The target is a Roadblock/LAMTOR2 domain-containing protein from Hymenobacter. Its site consists of an exposed strand together with the neighbouring helices and loops.

Target sequence: MNIMAAANGTRPQRPGSVRLVLNHEALIASKIPLVKIEKVIKEVFDQLPALTTVAVVEVATGNCLAHLSRRRGFDPAAAAAHHAETVRQQQQALAAGPIRGERLEDILIPLRKQLSLIRLAKSGQWFVLLTVKTQDTNLALAREILKSIIA

The binder is a 91-residue minibinder that starts as: MIEIRIDEQFNHVVEQTGHGYSEELIKEVYAVAMKINRAMLAGEDLEDLYFELIEILRKYLDNVGIRREEKKDENGRVIKLRIRIWLKKKN

Co-folded model of the target and the binder:
Amino acid sequence: MNIMAAANGTRPQRPGSVRLVLNHEALIASKIPLVKIEKVIKEVFDQLPALTTVAVVEVATGNCLAHLSRRRGFDPAAAAAHHAETVRQQQQALAAGPIRGERLEDILIPLRKQLSLIRLAKSGQWFVLLTVKTQDTNLALAREILKSIIA
Amino acid sequence: MIEIRIDEQFNHVVEQTGHGYSEELIKEVYAVAMKINRAMLAGEDLEDLYFELIEILRKYLDNVGIRREEKKDENGRVIKLRIRIWLKKKN
Repeated sequence: MNIMAAANGTRPQRPGSVRLVLNHEALIASKIPLVKIEKVIKEVFDQLPALTTVAVVEVATGNCLAHLSRRRGFDPAAAAAHHAETVRQQQQALAAGPIRGERLEDILIPLRKQLSLIRLAKSGQWFVLLTVKTQDTNLALAREILKSIIA
Repeated sequence: MIEIRIDEQFNHVVEQTGHGYSEELIKEVYAVAMKINRAMLAGEDLEDLYFELIEILRKYLDNVGIRREEKKDENGRVIKLRIRIWLKKKN
């Protein structure tokens, strides 16, 4: 008789905290309207219960203008800078390629336990970085929500 | 606990920790906190928004503590704000 249970599969997923940060100085410098950033975060939080984090990031600087996180102690600044570099490299590759008029819209970064979606604003000057748990998310819905919010 | 902080550079943090807060309460509190942030940036009076926050808390919670700390400049404008909200125990 085997009575050993898998320990990792029995713990409930409990967000013990929700933290919203707006970086006002970076927002002013970016010239992106504050109300737009607030709307993005509010709509994502309202519509995506599987949300782990959402961040709004300026491409050119890598500055995290605002974020909301269900993860304690998370500071997205370093991650934002790395993702902004990724976005810049992809935009440069498209500009160097043979297809004219193409613009980067999304980057999907699937990991074992989490899924990251980057959705660029139409200007290409800022993006939303959305992170959700892989098992808890309808990706098509998440993409559609971000598309409608950022449009 | 729910905490709303806006510093003198108007950086805004809203944070919920612990249990006993429904997701619907958290969403409504965050919406009002964003309104408070905008009103502080505009130099507007905050009392209607404080009332709105209290009404939200009464809608979802039976027994809460709340503490508000403001710093004002020489013109009476709120330039720093901290609101703490916690659940009280019943005996």

All structures and changes in binding described here come from computation, not from measurement.

In the starting model, the binder's second strand runs alongside the target's strand, with binder H12, V14 and Q16 making backbone hydrogen bonds to target L22, L20 and V18. The binder's first helix covers the adjacent surface, from target F45 at one end to target H24 at the other. Each mutant is made from, and compared with, the best design so far, called the parent.

Q: Is the T17I mutant worth pursuing for binding?

A: No, it is predicted to bind worse. Binder T17, at the end of the second strand, only grazes target G16. Isoleucine replaces its hydroxyl with nonpolar bulk, and the mutant cannot be placed reliably on the target. So slight an original contact does not explain the decline.

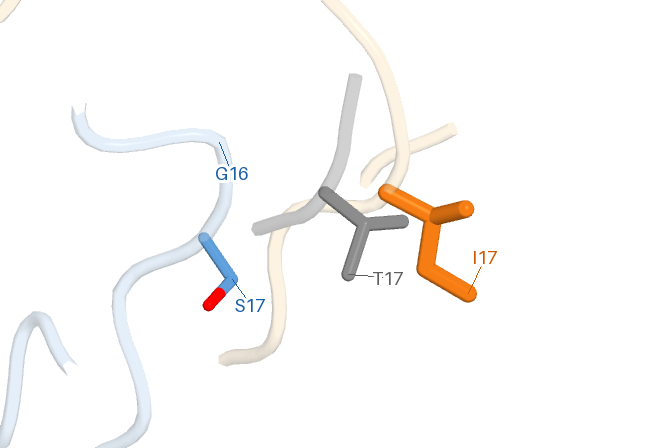
T17I near target G16 and S17, laid onto the parent's pose, with the old side chain gray, the new one orange and target residues blue. In every panel, a dashed line is a polar contact in that particular model; some don't hold up in repeat predictions, and the text doesn't count them.

Q: Could F10S with V13E weaken the interaction with the target?

A: Yes, the pair is expected to weaken it. On the binder's second strand, F10 rests against target H24 and V13 against target R19. The mutant has no dependable pose. Both mutations trade a nonpolar side chain for a polar one, which may cost packing, but their effects cannot be separated.

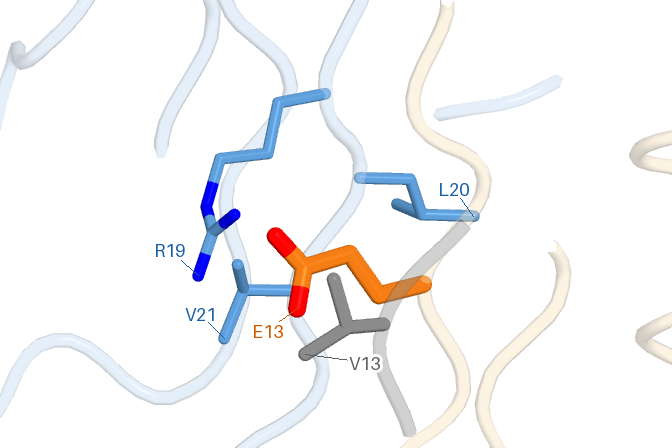
V13E laid onto the parent's pose, with target R19, L20 and V21.

Q: Is the V14R mutant a weaker or stronger partner for the target?

A: Weaker, according to the prediction. Binder V14 sits mid-strand, pairing its backbone with target L20 and packing against that leucine. No convincing pose emerges with arginine, whose long, charged side chain probably suits this nonpolar spot poorly.

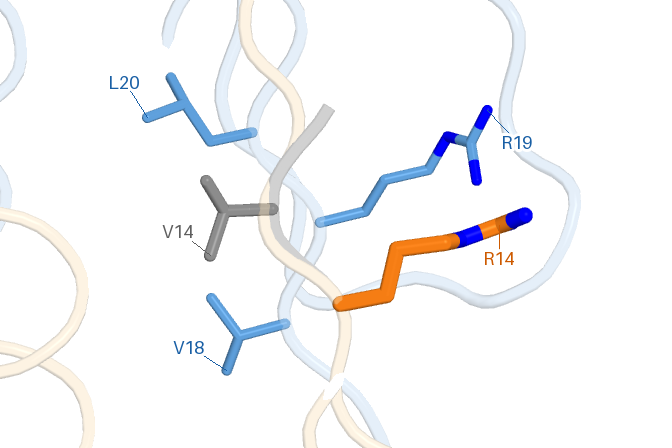
V14R laid onto the parent's pose, with target V18, R19 and L20.

Q: Would dropping Q9N with L41I from the panel mean missing a better binder?

A: Yes, predicted binding is far better, and this mutant becomes the parent. In a binder loop, Q9 made a backbone hydrogen bond to target H24, whereas the shorter N9 lies against target E25 and hydrogen bonds to it. Binder position 41, in the first helix, touches target H24 as either leucine or isoleucine. Elsewhere, binder N11 gains a hydrogen bond to the backbone of target E25, and binder H19 meets target P15. The added bonds around E25 may explain the gain, though neither mutation is tested alone.

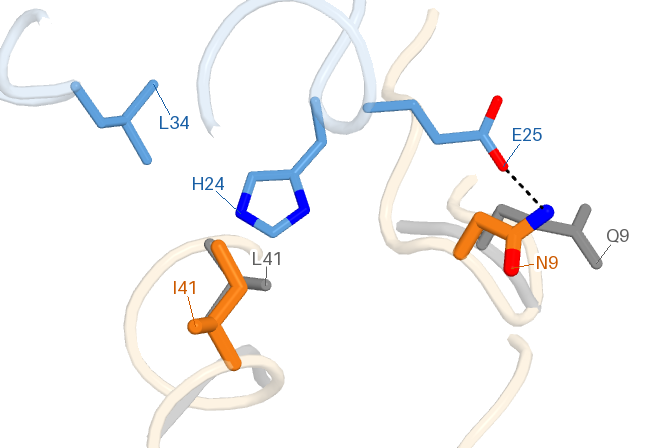
Q9N and L41I with target H24, E25 and L34.

Q: If V13L were adopted, would it be worth keeping for binding purposes?

A: No, computed binding declines sharply. In this parent, binder V13 contacts target V21, and the leucine mutant finds no reliable pose. Valine branches close to the backbone and favors strands, so shape may matter here as well as nonpolar character.

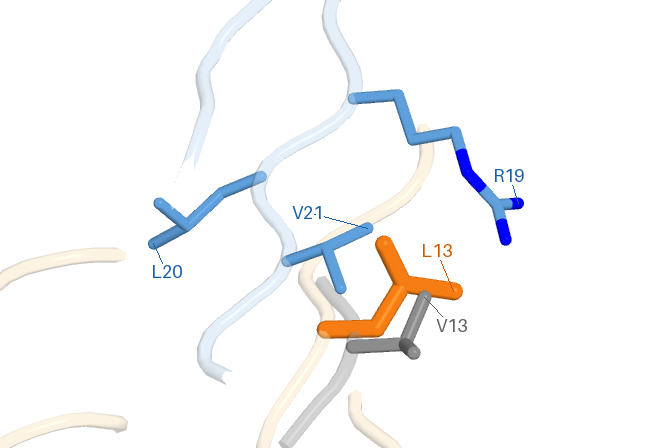
V13L laid onto the parent's pose, with target R19, L20 and V21.

Q: Is binding lost with A31D?

A: No, it is predicted to improve, and the mutation is carried forward. Binder position 31, in the first helix, only brushes target K42 both before and after. A negative charge near that lysine is plausibly attractive, although this model shows no new direct contact.

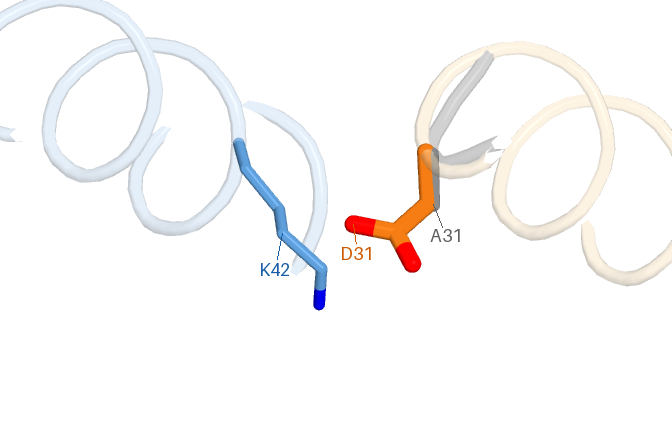
A31D beside target K42.

Q: Is the mutant combining N9R and I26M worth pursuing?

A: No, it is predicted to bind far worse. Binder R9 exchanges the asparagine's hydrogen bond to target E25 for a salt bridge. In the binder's helix, I26 leaned on target F45, but M26 holds no steady contact. Binder V14 and R38 also lose packing against target L20 and E38, and binder Y30 loses its hydrogen bond to the backbone of target V18. The new salt bridge apparently cannot offset these losses, whichever mutation causes them.

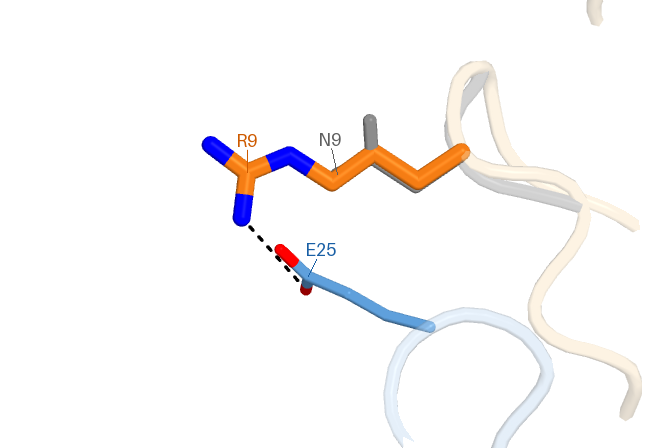
N9R beside target E25.

Q: Could H12I with V13Y weaken the interaction?

A: Yes, the modelled interaction is much weaker. Binder position 12 keeps its backbone pairing and packing with target L22. Binder V13 touched both target R19 and V21, while Y13 touches only V21. The salt bridge from binder E15 to target R19 disappears, as does the bond from binder Y30 to target V18. The bulky tyrosine may unsettle R19, but the isoleucine could also contribute.

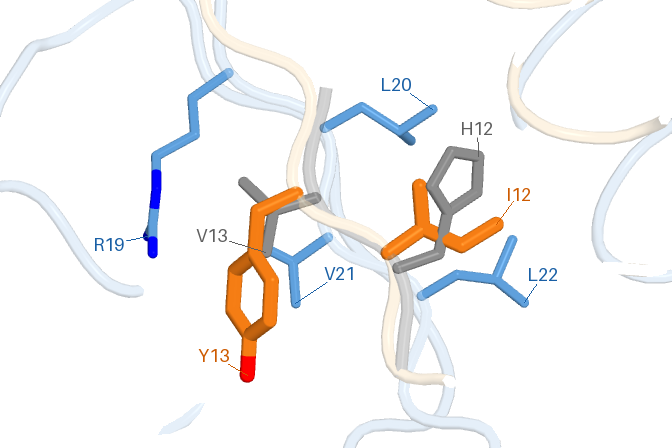
H12I and V13Y with target R19, L20, V21 and L22.

Q: Does M34L make a weaker or stronger partner for the target?

A: A much weaker one, by prediction. From the binder's helix, M34 reaches target L20 and E38. Leucine keeps the E38 contact but meets target L22 instead of L20, and binder V14 and R38 lose their packing on target L20 and E38. Methionine's longer, flexible chain seems to fit this space better than a branched one.

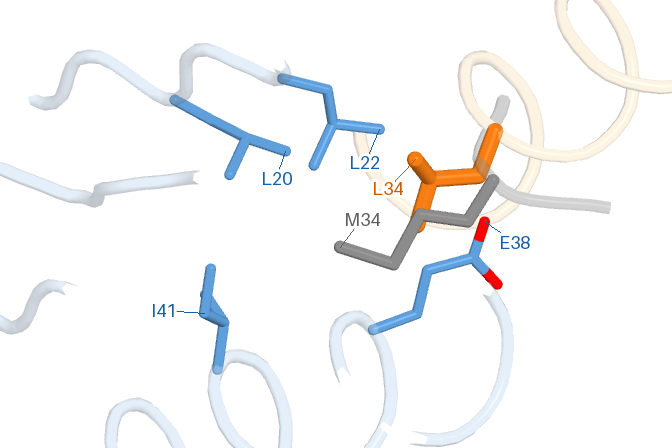
M34L with target L20, L22, E38 and I41.

Q: Would dropping N11F with Q16L from the panel mean missing a better binder?

A: No, predicted binding falls steeply. On the binder's strand, N11 hydrogen bonded to the backbone of target H24 and E25, which a phenyl ring cannot do, and F11 lies against target V21 and N23 instead. Binder L16 retains the backbone pairing with target V18. Binder F10 and Y30 gain contacts, but binder N9 loses its bond to target E25 and binder H19 leaves target P15. Losing the polar bonds is a plausible cause, though neither mutation is isolated.

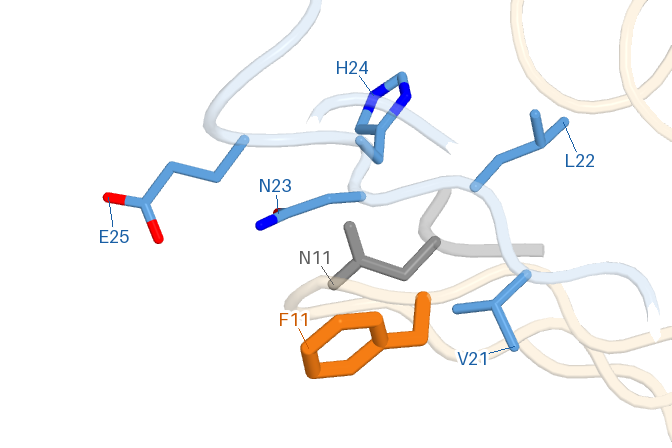
N11F with target V21, L22, N23, H24 and E25.

Q: If H12L were adopted, would it be worth keeping?

A: Yes, computed binding improves, and this mutant is the new parent. Like histidine, binder L12 pairs its backbone with target L22 and packs against it. Binder M34 now also reaches L22, and binder N11 adds a hydrogen bond to target E25. Leucine is probably a better neighbour for the target's leucine than the polar histidine ring.

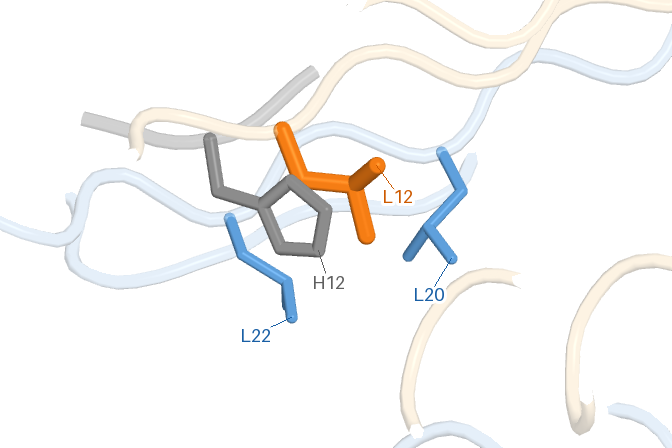
H12L with target L20 and L22.

Q: Is binding lost with Q16E?

A: Yes, a large decline is predicted. Binder E16 keeps the backbone pairing with target V18 and adds hydrogen bonds to target S17, but the glutamine's additional bond to the V18 backbone is gone and the pose shifts. Despite some new packing elsewhere, binder N9, F10 and N11 lose contacts with target H24 and E25. Glutamine's side chain can donate a hydrogen bond while charged glutamate cannot, which may underlie the shift.

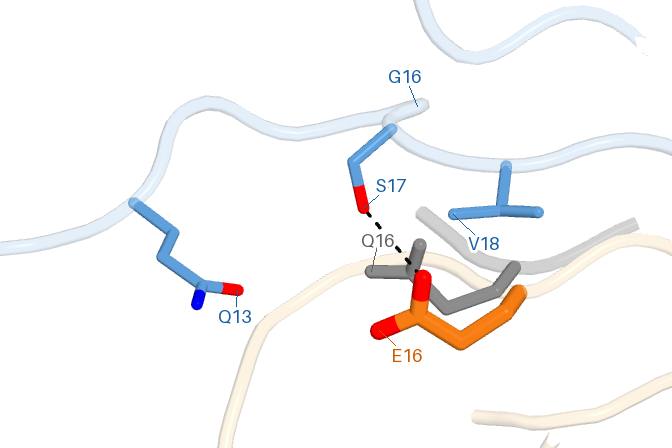
Q16E with target Q13, G16, S17 and V18.

Q: Is the mutant combining L12F and R38A worth pursuing for binding?

A: No, it is expected to bind worse. Binder F12 keeps the same contacts with target L22. In the binder's helix, R38 lay against target E38 and formed a salt bridge with it, whereas alanine scarcely reaches target L34 or E38. Some contacts appear elsewhere, but binder N11 loses its bonds to the backbone of target H24 and E25. The missing salt bridge is a likely factor, with the phenylalanine's share unknown.

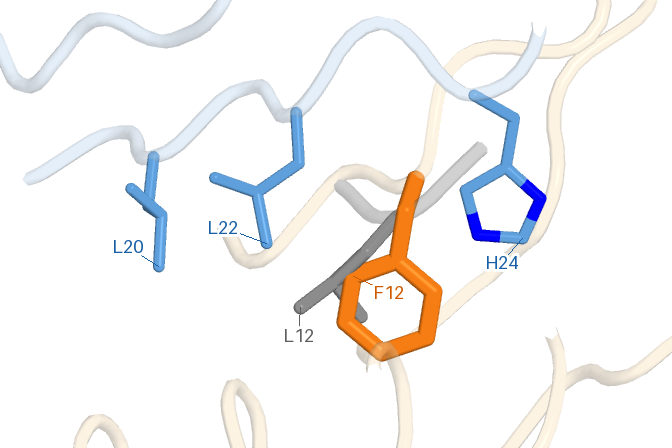
L12F with target L20, L22 and H24.

Q: Could R38M weaken the interaction with the target?

A: Yes, it is predicted to weaken it greatly. Methionine is long but uncharged, and it gives up both the salt bridge and the packing with target E38, merely skimming target L34. Binder N11 and Y30 each lose a hydrogen bond, and binder M34 leaves target L20. Length alone apparently cannot stand in for the charge.

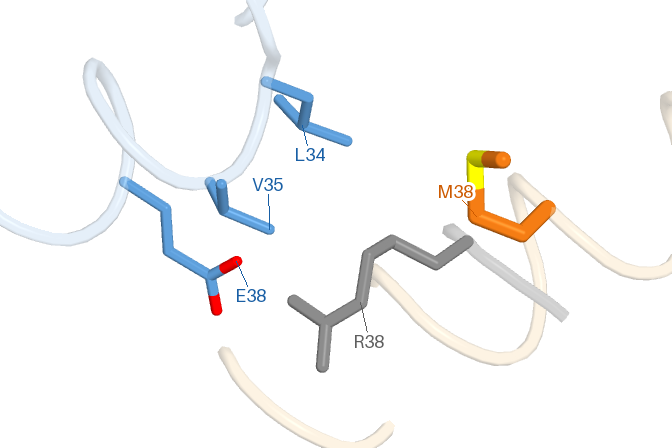
R38M with target L34, V35 and E38.

Q: Is the R38G mutant a weaker or stronger partner?

A: Far weaker, as modelled. Glycine has no side chain to offer target E38, and it also tends to destabilize helices. Although some new packing appears, binder N9 and N11 lose contacts with target H24 and E25, suggesting that the arginine helps steady the wider interface.

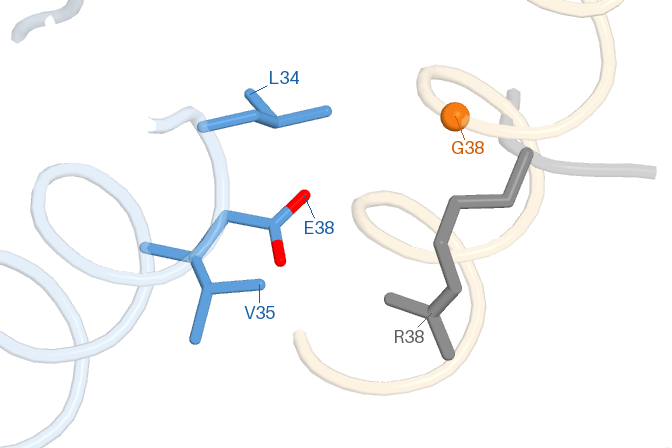
R38G with target L34, V35 and E38.

Q: Would dropping R38K from the panel mean missing a better binder?

A: No, predicted binding declines. Lysine preserves both the packing and the salt bridge with target E38, consistent with a smaller loss than for methionine or glycine. The contacts do not show why it trails arginine, though arginine's broader charged group may engage the glutamate better.

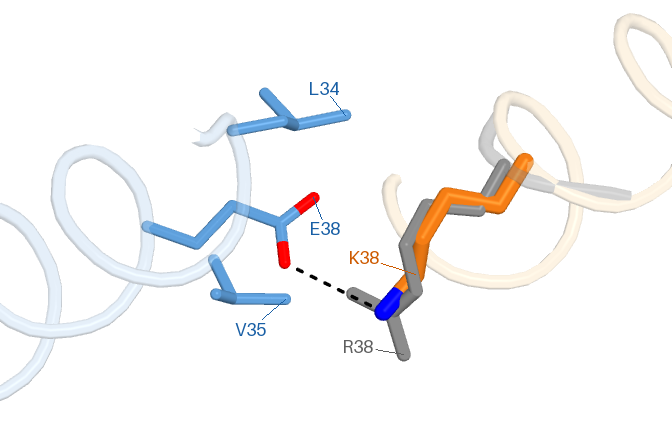
R38K with target L34, V35 and E38.

The best design of the series carries Q9N, H12L, A31D and L41I. It is predicted to bind far better than the start, with a confidently modelled interface.

Final sequence: MIEIRIDENFNLVVEQTGHGYSEELIKEVYDVAMKINRAMIAGEDLEDLYFELIEILRKYLDNVGIRREEKKDENGRVIKLRIRIWLKKKN

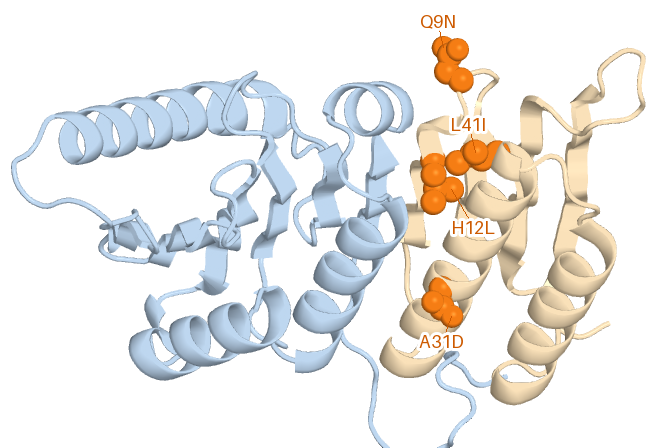
The whole final complex, with the target pale blue, the binder pale orange and the side chains that differ from the start as orange spheres.

The predictions favor a binder that pairs a strand with target V18, L20 and L22 and supports it with modest nonpolar side chains: leucine at binder position 12 and valines at 13 and 14. They favor amides at both ends of that strand, with binder N9 and N11 bonding around target H24 and E25, and binder Q16 bonding to the backbone of target V18.

Along the binder's helix, the favored arrangement puts I26 against target F45, Y30 and M34 over target L20, and I41 against target H24. Complementary charges border this packing. In the final model, binder E15, E23, K27, D31 and R38 form salt bridges with target R19, R70, D46, K42 and E38, respectively.

The predictions disfavor larger or charged side chains at binder positions 13 and 14, glutamate at 16, isoleucine at 17, leucine at 34, and every tested replacement for the arginine at 38. They also caution against changes that add local contacts at the cost of the hydrogen bonds around target H24 and E25.